An arginine on a β-strand, followed directly by isoleucine, glycine and phenylalanine, gives this site its character: a positive charge beside a greasy strip. It belongs to the small ribosomal subunit protein bS16 from Pseudomonadota, a component of the bacterial ribosome. The binder is a nanobody, a single antibody domain that reaches its target mainly through three loops, CDR1 to CDR3. Residues are numbered sequentially along each chain shown.

Target, bS16: MVTIRLSRRGAKRAPFYQIVVTDSRARRDSGYIERIGFFNPVARGQETPLQIDLERVDHWLARGAATSDRVAQLVKQHRKQVAAAA

Starting nanobody: QVQLQESGGGLVQAGGSLRLSCAASGRTSILEAMGWFRQAPGKEREFVAAVRWKGGNTYYADSVKGRFTISRDNAKNTVFLQMNSLKPEDTAVYYCAGRPFDSNPESGRFYAYWGKGTQVTVSS

Predicted structure:
């Protein structure tokens, strides 16, 4: 089962997440299919808090990929941001 | 988390050269590539050049190929943009940017960290 989820990169007190596409049968620490965005929950100043490749999200959803609850919320947020900027 | 500081901007005559620097500080281990963007008044910000950490690959916009060179200081999280044969159309605010992704840095996407910019003005 292909899943879109968060993968933590940051330190204990400075979280940073990549948004990754994984196969649930693969080992987590070695196995993601692609990275399609990032989420910085503590973004400040000139830091970008969220960016997602929505075309790649749509591609995987059309092929039956699941999303974690957090990813689903972030995708919804980002679609609103992109729609508002257009 | 990651701070980027540009320097080296200024006023230069057409045909001249400038060298921009960008120092990265803070949690720089998250960076997988760094690059330069520019924005002229009334225009969208555009990609200029990037360098990957892994493999050291460099990327350039077509408008600057052969005139600009991006490089990285191995010991410091610092990148440079050597700008030669400058034209008035190169006039812009130049921004340093860092990304936690090494794939396709020329796409202009997934740059999570930005400097405040440095002005480059090329007079005729």
């Amino acid at each position: 089962m292909v899943t879109i989820r968060l993968s933590r990169r940051g330190a204990k007190r400075a979280p940073f997440y990549q948004i990754v596409v994984t196969d649930s049968r693969a080992r987590r620490d070695s196995g993601y299919i692609e990275r399609i965005g990032f989420f910085n929950p503590v973004a400040r100043g000139q830091e970008t808090p969220l960016q997602i490749d929505l075309e790649r999200v749509d591609h995987w959803l059309a092929r039956g990929a699941a999303t974690s609850d957090r990813v689903a919320q972030l995708v919804k947020q980002h679609r609103k941001q992109v729609a508002a900027a257009a | 988390q990651v701070q980027l500081q540009e320097s080296g901007g200024g006023l230069v005559q057409a045909g001249g050269s400038l060298r921009l620097s960008c120092a990265a500080s803070g949690r720089t281990s998250i960076l997988e590539a760094m690059g330069w963007f520019r924005q002229a008044p009334g225009k969208e910000r555009e990609f200029v050049a990037a360098v990957r950490w892994k493999g050291g690959n460099t990327y350039y916009a077509d408008s600057v190929k052969g005139r600009f060179t991006i490089s990285r200081d191995n010991a410091k999280n610092t990148v440079f943009l050597q700008m030669n044969s400058l034209k008035p159309e190169d006039t812009a605010v130049y921004y340093c940017a860092g990304r936690p992704f090494d794939s396709n840095p020329e796409s202009g996407r997934f740059y999570a960290y930005w400097g405040k910019g440095t002005q480059v003005t090329v007079s005729s």

The arginine is Arg35 of the target. In the starting model, Glu32 (CDR1) and Asp102 (CDR3) of the binder formed salt bridges with it. Phe110 (CDR3) covered the neighboring strip, Ile36 to Phe38, and reached Gln51 to Asp53. Arg109 paired with Asp53, while framework residues Val2 and Trp114 bonded to the target's loop at Gln46 and Glu47. Structures and outcomes alike were computed by a prediction model; no experiment has confirmed any of them.

Each variant below was built on the template, meaning the best design up to that point.

### Variant 1: positions 30 and 112

The substitutions were isoleucine 30 to tyrosine, in CDR1, and alanine 112 to glutamine, in CDR3. Ile30 had packed against the target's Arg9 and Phe16; Ala112 had nestled against Phe16 and Phe38 and shared a backbone hydrogen bond with Thr48. Think of the pair as a severe predicted downgrade to binding. The model settled on no reliable placement, so no new contacts could be read. Both new side chains were bulkier, and crowding may have contributed.

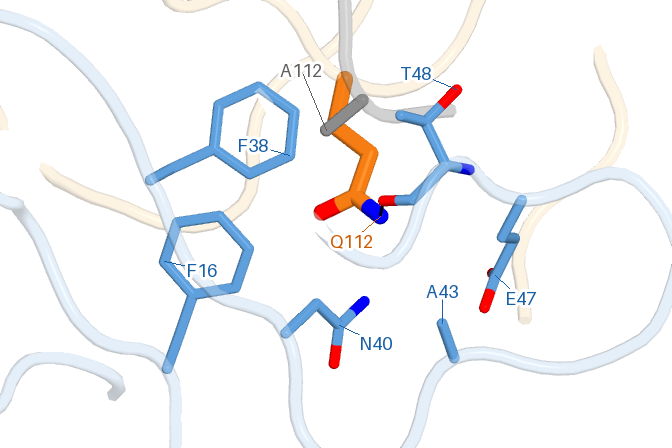
Alanine 112 to glutamine near Phe16, Phe38 and Thr48: old side chain gray, new one orange, target residues blue. Throughout, dashed lines are the polar contacts of just the one model drawn; the text counts only contacts that most of the models share.

### Variant 2: position 101

The substitution was phenylalanine 101 to leucine, in CDR3. The phenylalanine had lain against Arg35, Gly37 and Phe38 of the target. Verdict for this variant: an impaired binder, by prediction. Its pose was too uncertain to yield contacts. Leucine is smaller and lacks an aromatic ring, which probably cost some coverage of the strand.

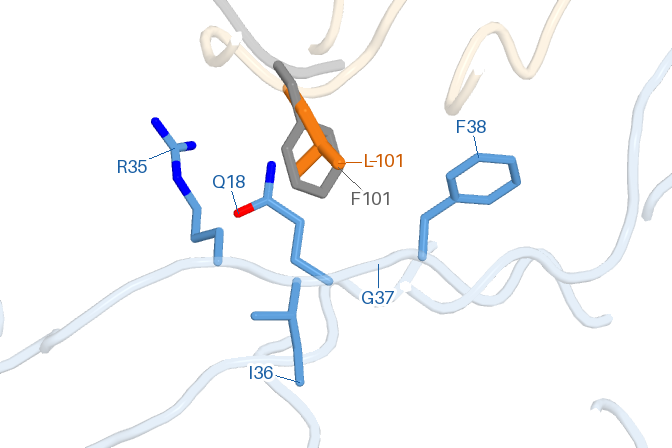
Phenylalanine 101 to leucine, beside target residues Arg35, Gly37 and Phe38.

### Variant 3: position 113

The substitution was tyrosine 113 to isoleucine, near the end of CDR3. The tyrosine had touched the target's Phe16 and Glu47. The variant's affinity was estimated to be far lower than the template's. No dependable arrangement emerged to show what the isoleucine did. Losing the larger, partly polar ring may have mattered in this setting.

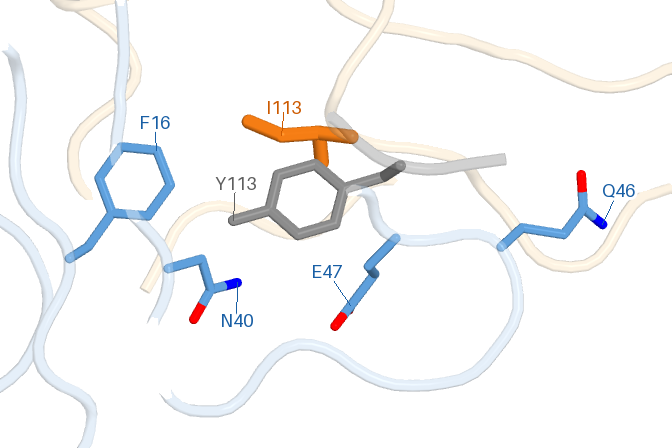
Tyrosine 113 to isoleucine, beside target residues Phe16, Gln46 and Glu47.

### Variant 4: positions 110 and 112

The substitutions were phenylalanine 110 to proline and alanine 112 to proline, both in CDR3. Phe110 had covered the target from Ile36 to Phe38 and from Gln51 to Asp53, with its backbone bonded to Gln51; Ala112 had its Phe16, Phe38 and Thr48 contacts. With both prolines aboard, engagement with the target was predicted to be badly impaired, and the pose was unreliable. Proline has no backbone N–H to offer and stiffens a chain, a likely handicap where backbone bonds matter.

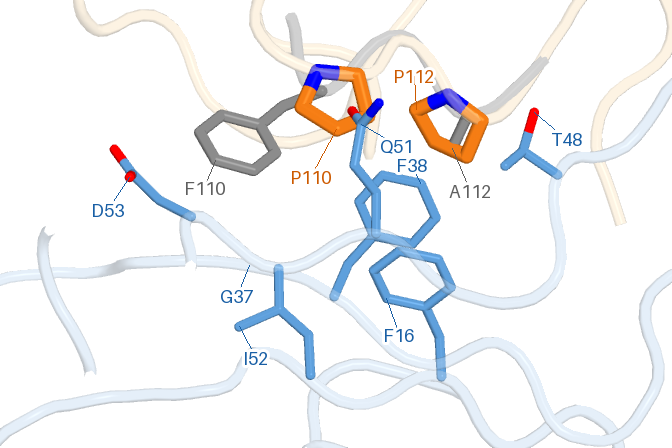
Phenylalanine 110 and alanine 112 to proline, laid onto the earlier pose, near Phe38, Thr48 and Gln51.

### Variant 5: positions 32 and 110

The substitutions were glutamate 32 to phenylalanine, in CDR1, and phenylalanine 110 to isoleucine, in CDR3. Glu32 had formed salt bridges with the target's Arg9 and Arg35; Phe110 was the broad contact just described. Carrying both, the binder was expected to lose much of its affinity. The model gave no trustworthy contacts. One substitution removed a negative charge facing two arginines and the other removed an aromatic ring, so either could have contributed.

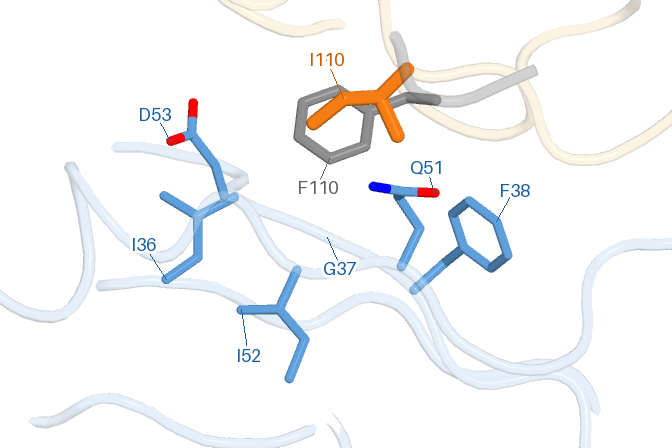
Phenylalanine 110 to isoleucine, beside target residues Gly37, Phe38 and Gln51.

### Variant 6: positions 30 and 110

The substitutions were isoleucine 30 to glycine and phenylalanine 110 to serine. In the template, Ile30 met Arg9 and Phe16 of the target, and Phe110 spanned the two stretches around Phe38 and Ile52. The model said that this pair greatly weakened the interface. No well-defined pose survived. Two hydrophobic side chains had given way to almost nothing and to a small polar group, which suggests lost greasy contact.

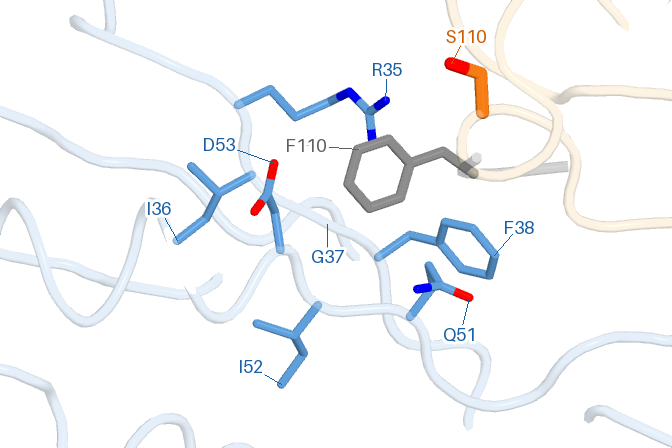
Phenylalanine 110 to serine, beside target residues Ile36, Phe38 and Ile52.

### Variant 7: positions 30 and 111

The substitutions were isoleucine 30 to serine, in CDR1, and tyrosine 111 to phenylalanine, in CDR3. Ile30 had its contacts with Arg9 and Phe16, whereas Tyr111 only grazed the target's Phe38, Thr48 and Gln51. Think of the combination as a large downgrade, again by prediction. Contacts could not be assigned. Serine's small polar side chain suits Phe16 poorly, but the separate effects remain unknown.

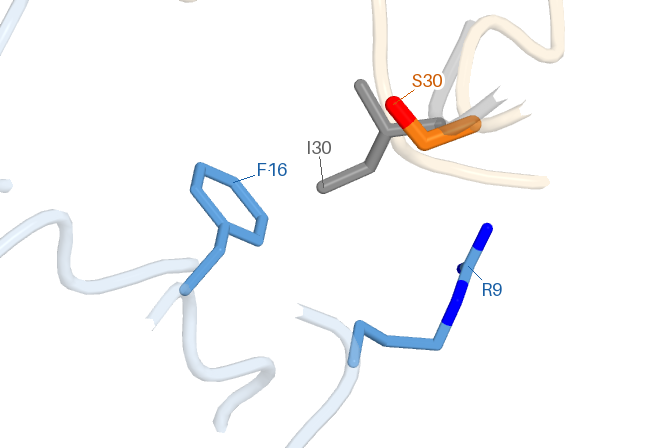
Isoleucine 30 to serine, laid onto the earlier pose, beside target residues Arg9 and Phe16.

### Variant 8: positions 101 and 111

The substitutions were phenylalanine 101 to leucine and tyrosine 111 to isoleucine. Phe101 had packed on Arg35, Gly37 and Phe38, and Tyr111 had made only its loose contacts. Verdict: an improved binder, by prediction, and the new template. Leu101 now rested on the target's Gln18, Arg35 and Gly37, the backbone of Ile111 bonded to Thr48, and Pro100 gained Phe38. Some contacts from Gln1 and Pro100 disappeared. Leucine 101 alone had been predicted to hurt, so the gain seems to have depended on isoleucine 111, alone or in partnership.

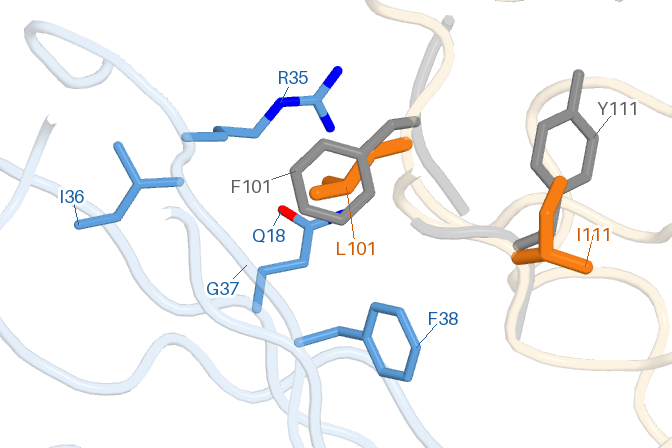
Phenylalanine 101 to leucine and tyrosine 111 to isoleucine, near Gln18, Arg35 and Gly37.

### Variant 9: positions 108 and 109

The substitutions were glycine 108 to glutamine and arginine 109 to lysine, in CDR3. Gly108 had merely brushed the target's Gln51; Arg109 had packed on Asp53 and formed a salt bridge with it. Affinity was estimated to be lower than the template's. Lys109 kept the salt bridge but not the packing, and Gln108 found no steady partner. Phe110 also lost its backbone bond to Gln51. Lysine keeps the charge but lacks arginine's broad, flat head group, a plausible part of the cost.

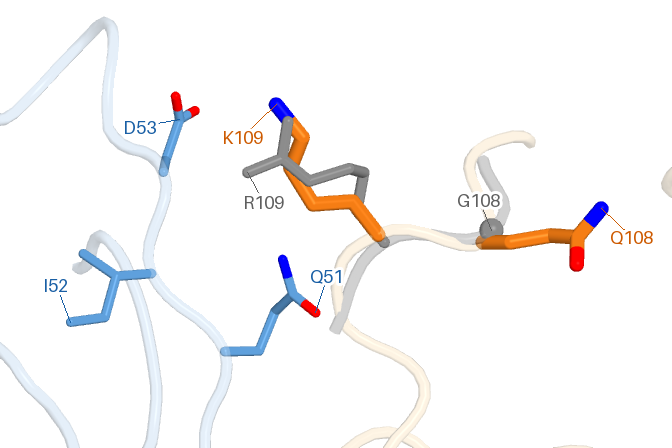
Glycine 108 to glutamine and arginine 109 to lysine, beside target residues Gln51, Ile52 and Asp53.

### Variant 10: position 112

The substitution was alanine 112 to asparagine. The alanine still sat against Phe16 and Phe38 of the target, its backbone paired with Thr48. With asparagine there, engagement was predicted to be severely impaired, and the pose lost definition. Here position 112 was tested by itself: a larger, polar side chain probably fits poorly between two phenylalanines.

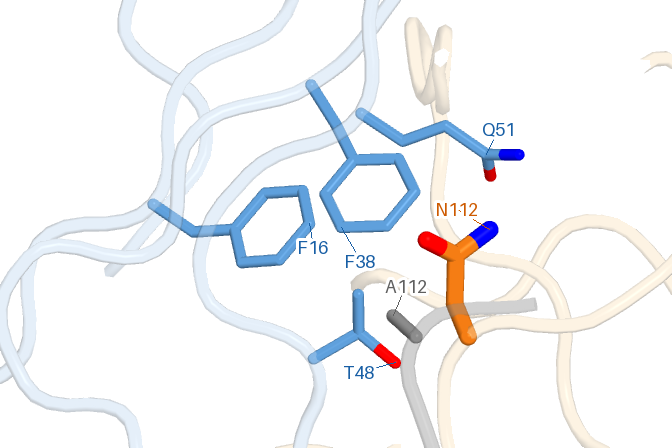
Alanine 112 to asparagine, laid onto the earlier pose, beside target residues Phe16, Phe38 and Thr48.

### Variant 11: position 113

The substitution was tyrosine 113 to isoleucine, now in the template carrying Leu101 and Ile111. In this setting the tyrosine touched only Glu47 of the target. With isoleucine, the binder's affinity was expected to rise, and this variant became the template. Ile113 packed on both Gln46 and Glu47. The same substitution had fared very poorly in the starting design, so its value appears to depend on the surrounding loop.

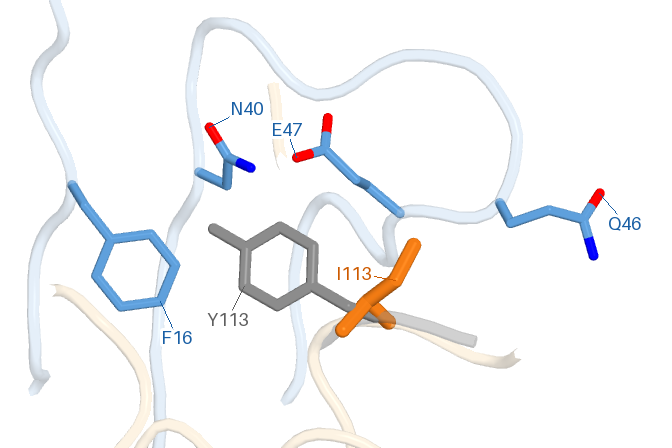
Tyrosine 113 to isoleucine in the updated template, beside target residues Gln46 and Glu47.

### Variant 12: positions 27 and 102

The substitutions were arginine 27 to valine, in CDR1, and aspartate 102 to tyrosine, in CDR3. Arg27 had packed on the target's Ala14, and Asp102 had formed a salt bridge with Arg35. According to the model, the pair weakened the interface drastically, leaving no contacts to interpret. Tyrosine cannot supply aspartate's negative charge opposite Arg35, a likely though unisolated part of the loss.

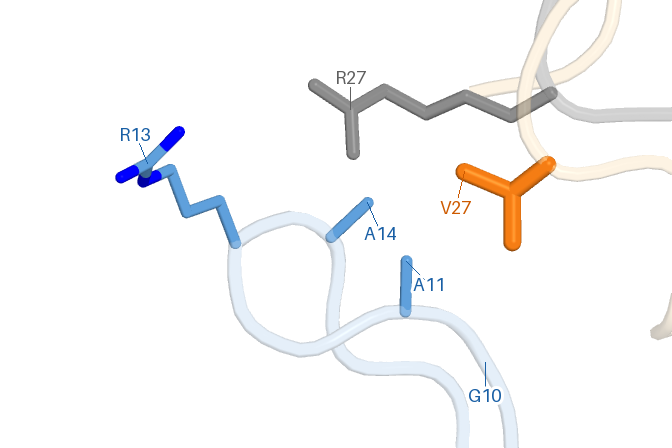
Arginine 27 to valine, beside target residues Ala11, Arg13 and Ala14.

### Variant 13: position 27

The substitution was arginine 27 to glutamate, a reversal of charge at the residue resting on the target's Ala14. Think of it, made alone, as a large predicted downgrade. The model could not place the variant with confidence, and the template's single contact here, with an uncharged alanine, does not explain so big an effect.

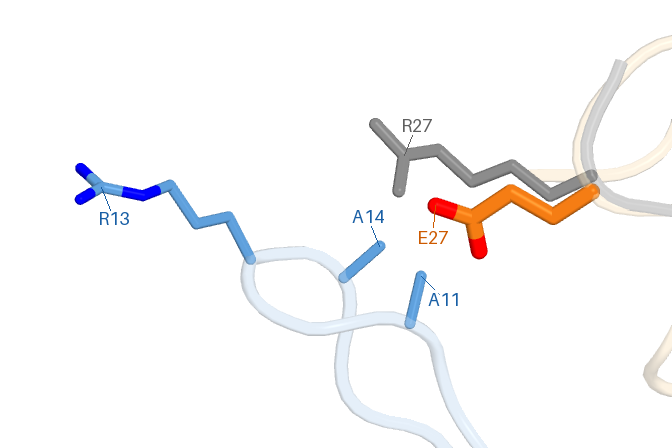
Arginine 27 to glutamate, laid onto the earlier pose, beside target residues Arg13 and Ala14.

### Variant 14: position 32

The substitution was glutamate 32 to aspartate. In the template, the glutamate hydrogen-bonded to Gln18 of the target and formed a salt bridge with Arg35. Verdict: a much impaired binder, by prediction. Asp32 kept the salt bridge but lost Gln18, and Phe110 lost Ile36. Aspartate carries the same charge on a shorter side chain, so reach probably mattered as well as charge.

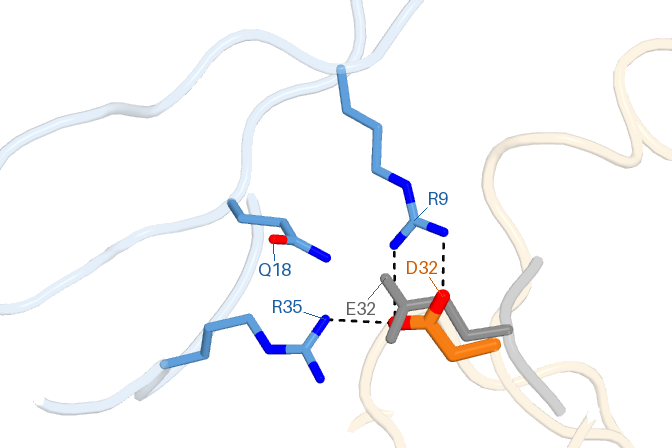
Glutamate 32 to aspartate, beside target residues Arg9, Gln18 and Arg35.

### Variant 15: positions 30 and 110

The substitutions were isoleucine 30 to valine and phenylalanine 110 to arginine. Ile30 had packed on Phe16; Phe110 still covered Ile36, Gly37, Phe38, Gln51 and Asp53 of the target. Affinity was estimated to be far below the template's, with no clear pose. Valine is a mild change, while arginine placed a charge where an aromatic ring had met a largely hydrophobic strip, so the latter is the likelier problem.

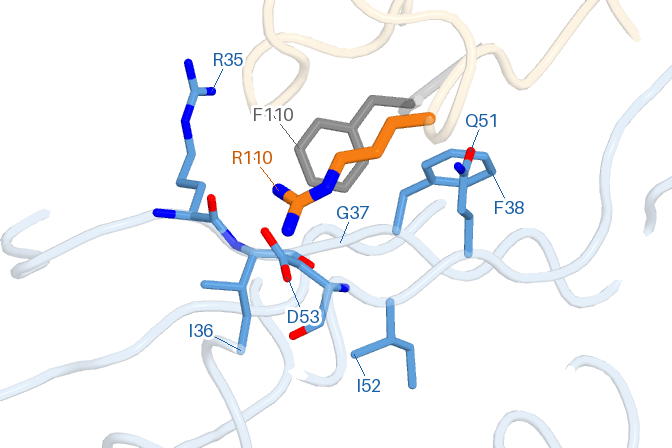
Phenylalanine 110 to arginine, laid onto the earlier pose, beside target residues Ile36, Phe38 and Asp53.

### Variant 16: positions 111 and 113

The substitutions were isoleucine 111 to valine and isoleucine 113 to glycine. The backbone of Ile111 had bonded to Thr48 and Gln51 of the target, and Ile113 had packed on Gln46 and Glu47. With both changes, engagement was predicted to be greatly impaired. Val111 kept only Thr48, Gly113 barely met its old neighbors, and Phe110 lost its bond to Gln51, though Arg109 gained packing there. Glycine has no side chain with which to pack, a probable contributor.

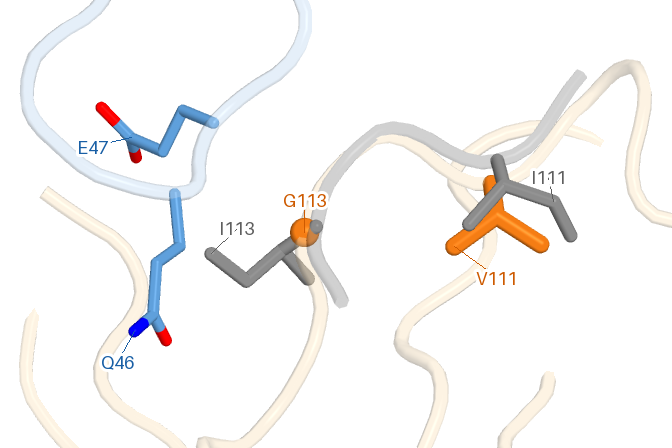
Isoleucine 111 to valine and isoleucine 113 to glycine, beside target residues Gln46 and Glu47.

### Variant 17: position 103

The substitution was serine 103 to threonine, in CDR3, where the serine had no steady contact with the target. The binder's affinity was expected to hold about steady, and the template was kept. Threonine made no lasting contact either, consistent with a position outside the working interface.

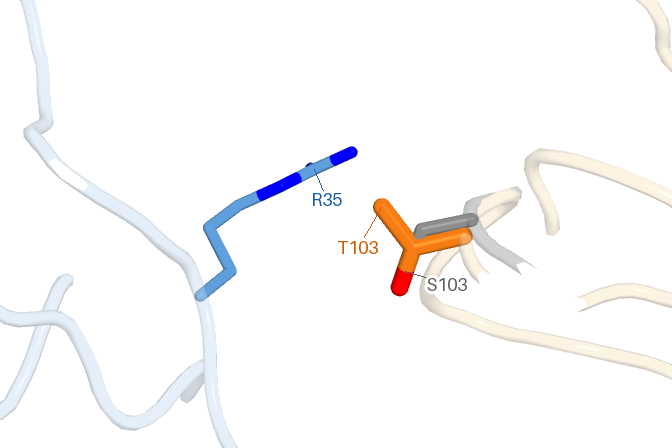
Serine 103 to threonine, with target residue Arg35.

### Variant 18: positions 27 and 108

The substitutions were arginine 27 to glutamate and glycine 108 to glutamate. Arg27 had rested on Ala14 of the target, and Gly108 had barely approached Gln51. The model said that the pair strengthened the interface, and it became the template. Glu27 still packed on Ala14, while Glu108 had no steady contact. Nearby, Arg109 gained packing and a backbone bond at Gln51, and Phe110 gained Ile52 but lost Ile36 and its own bond to Gln51. Asp102 lost its salt bridge with Arg35. Glutamate 27 alone had fared badly, so glutamate 108 seems to have changed its effect; the contacts do not show how.

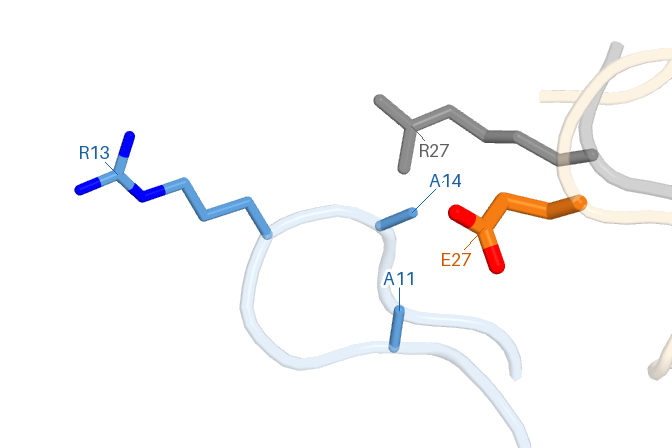
Arginine 27 to glutamate, beside target residues Ala11, Arg13 and Ala14.

### Variant 19: positions 109 and 113

The substitutions were arginine 109 to histidine and isoleucine 113 to lysine. Arg109 had packed on Gln51 and Asp53 of the target, with a salt bridge to Asp53 and hydrogen bonds at Gln51 and Ile52; Ile113 had packed on Gln46 and Glu47. Think of this pair as a steep predicted downgrade. His109 only grazed Gln51, though Lys113 kept both neighbors. Salt bridges from Glu32 to Arg9 and from Asp102 to Arg35 appeared without rescuing the result. Histidine is smaller and usually less charged than arginine, which probably explains the lost grip on Asp53.

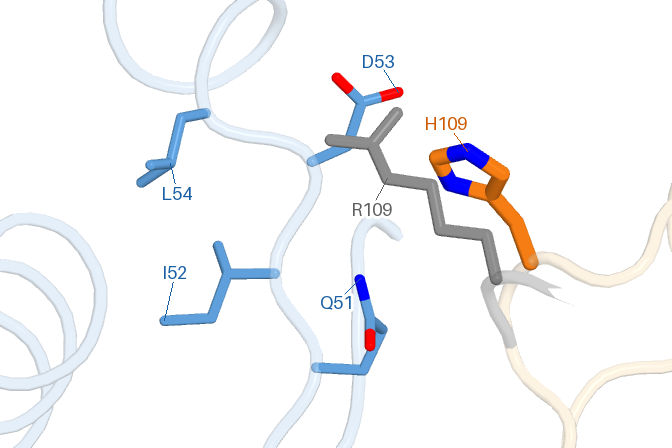
Arginine 109 to histidine, beside target residues Gln51, Ile52 and Asp53.

### The final design

The best design was the variant pairing glutamate 27 with glutamate 108, which also carried Leu101, Ile111 and Ile113. It was predicted to be a far better binder than the starting nanobody, with a confidently modeled interface.

Final nanobody: QVQLQESGGGLVQAGGSLRLSCAASGETSILEAMGWFRQAPGKEREFVAAVRWKGGNTYYADSVKGRFTISRDNAKNTVFLQMNSLKPEDTAVYYCAGRPLDSNPESERFIAIWGKGTQVTVSS

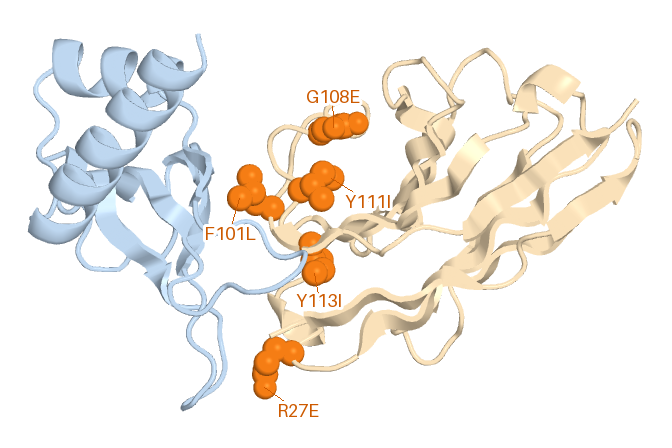
The whole final complex, with the target pale blue, the binder pale orange and the side chains that differ from the start as orange spheres.

### What this target wants from a binder

The predictions favor a broad aromatic side chain at position 110, against the target's Gly37, Phe38 and Gln51 to Asp53. Proline, isoleucine, serine and arginine all accompanied large losses there, though always with a second substitution. They favor a small residue at 112, between Phe16 and Phe38; asparagine failed by itself in the model.

Charge should match the target's. Position 32 favors glutamate, long enough to reach both Arg35 and Gln18, since aspartate alone was predicted to be much worse. Position 109 favors arginine opposite Asp53; lysine and histidine both accompanied losses, each in a pair. Ile30 suits Phe16, but no replacement was tested alone.

Some preferences depend on context. Leucine 101 was favored only alongside isoleucine 111, isoleucine 113 only after those two were in place, and glutamate 27 only with glutamate 108. What the predictions advise against is polar or bulky intrusion at 112, loss of the ring at 110, and judging a substitution in one template by its result in another.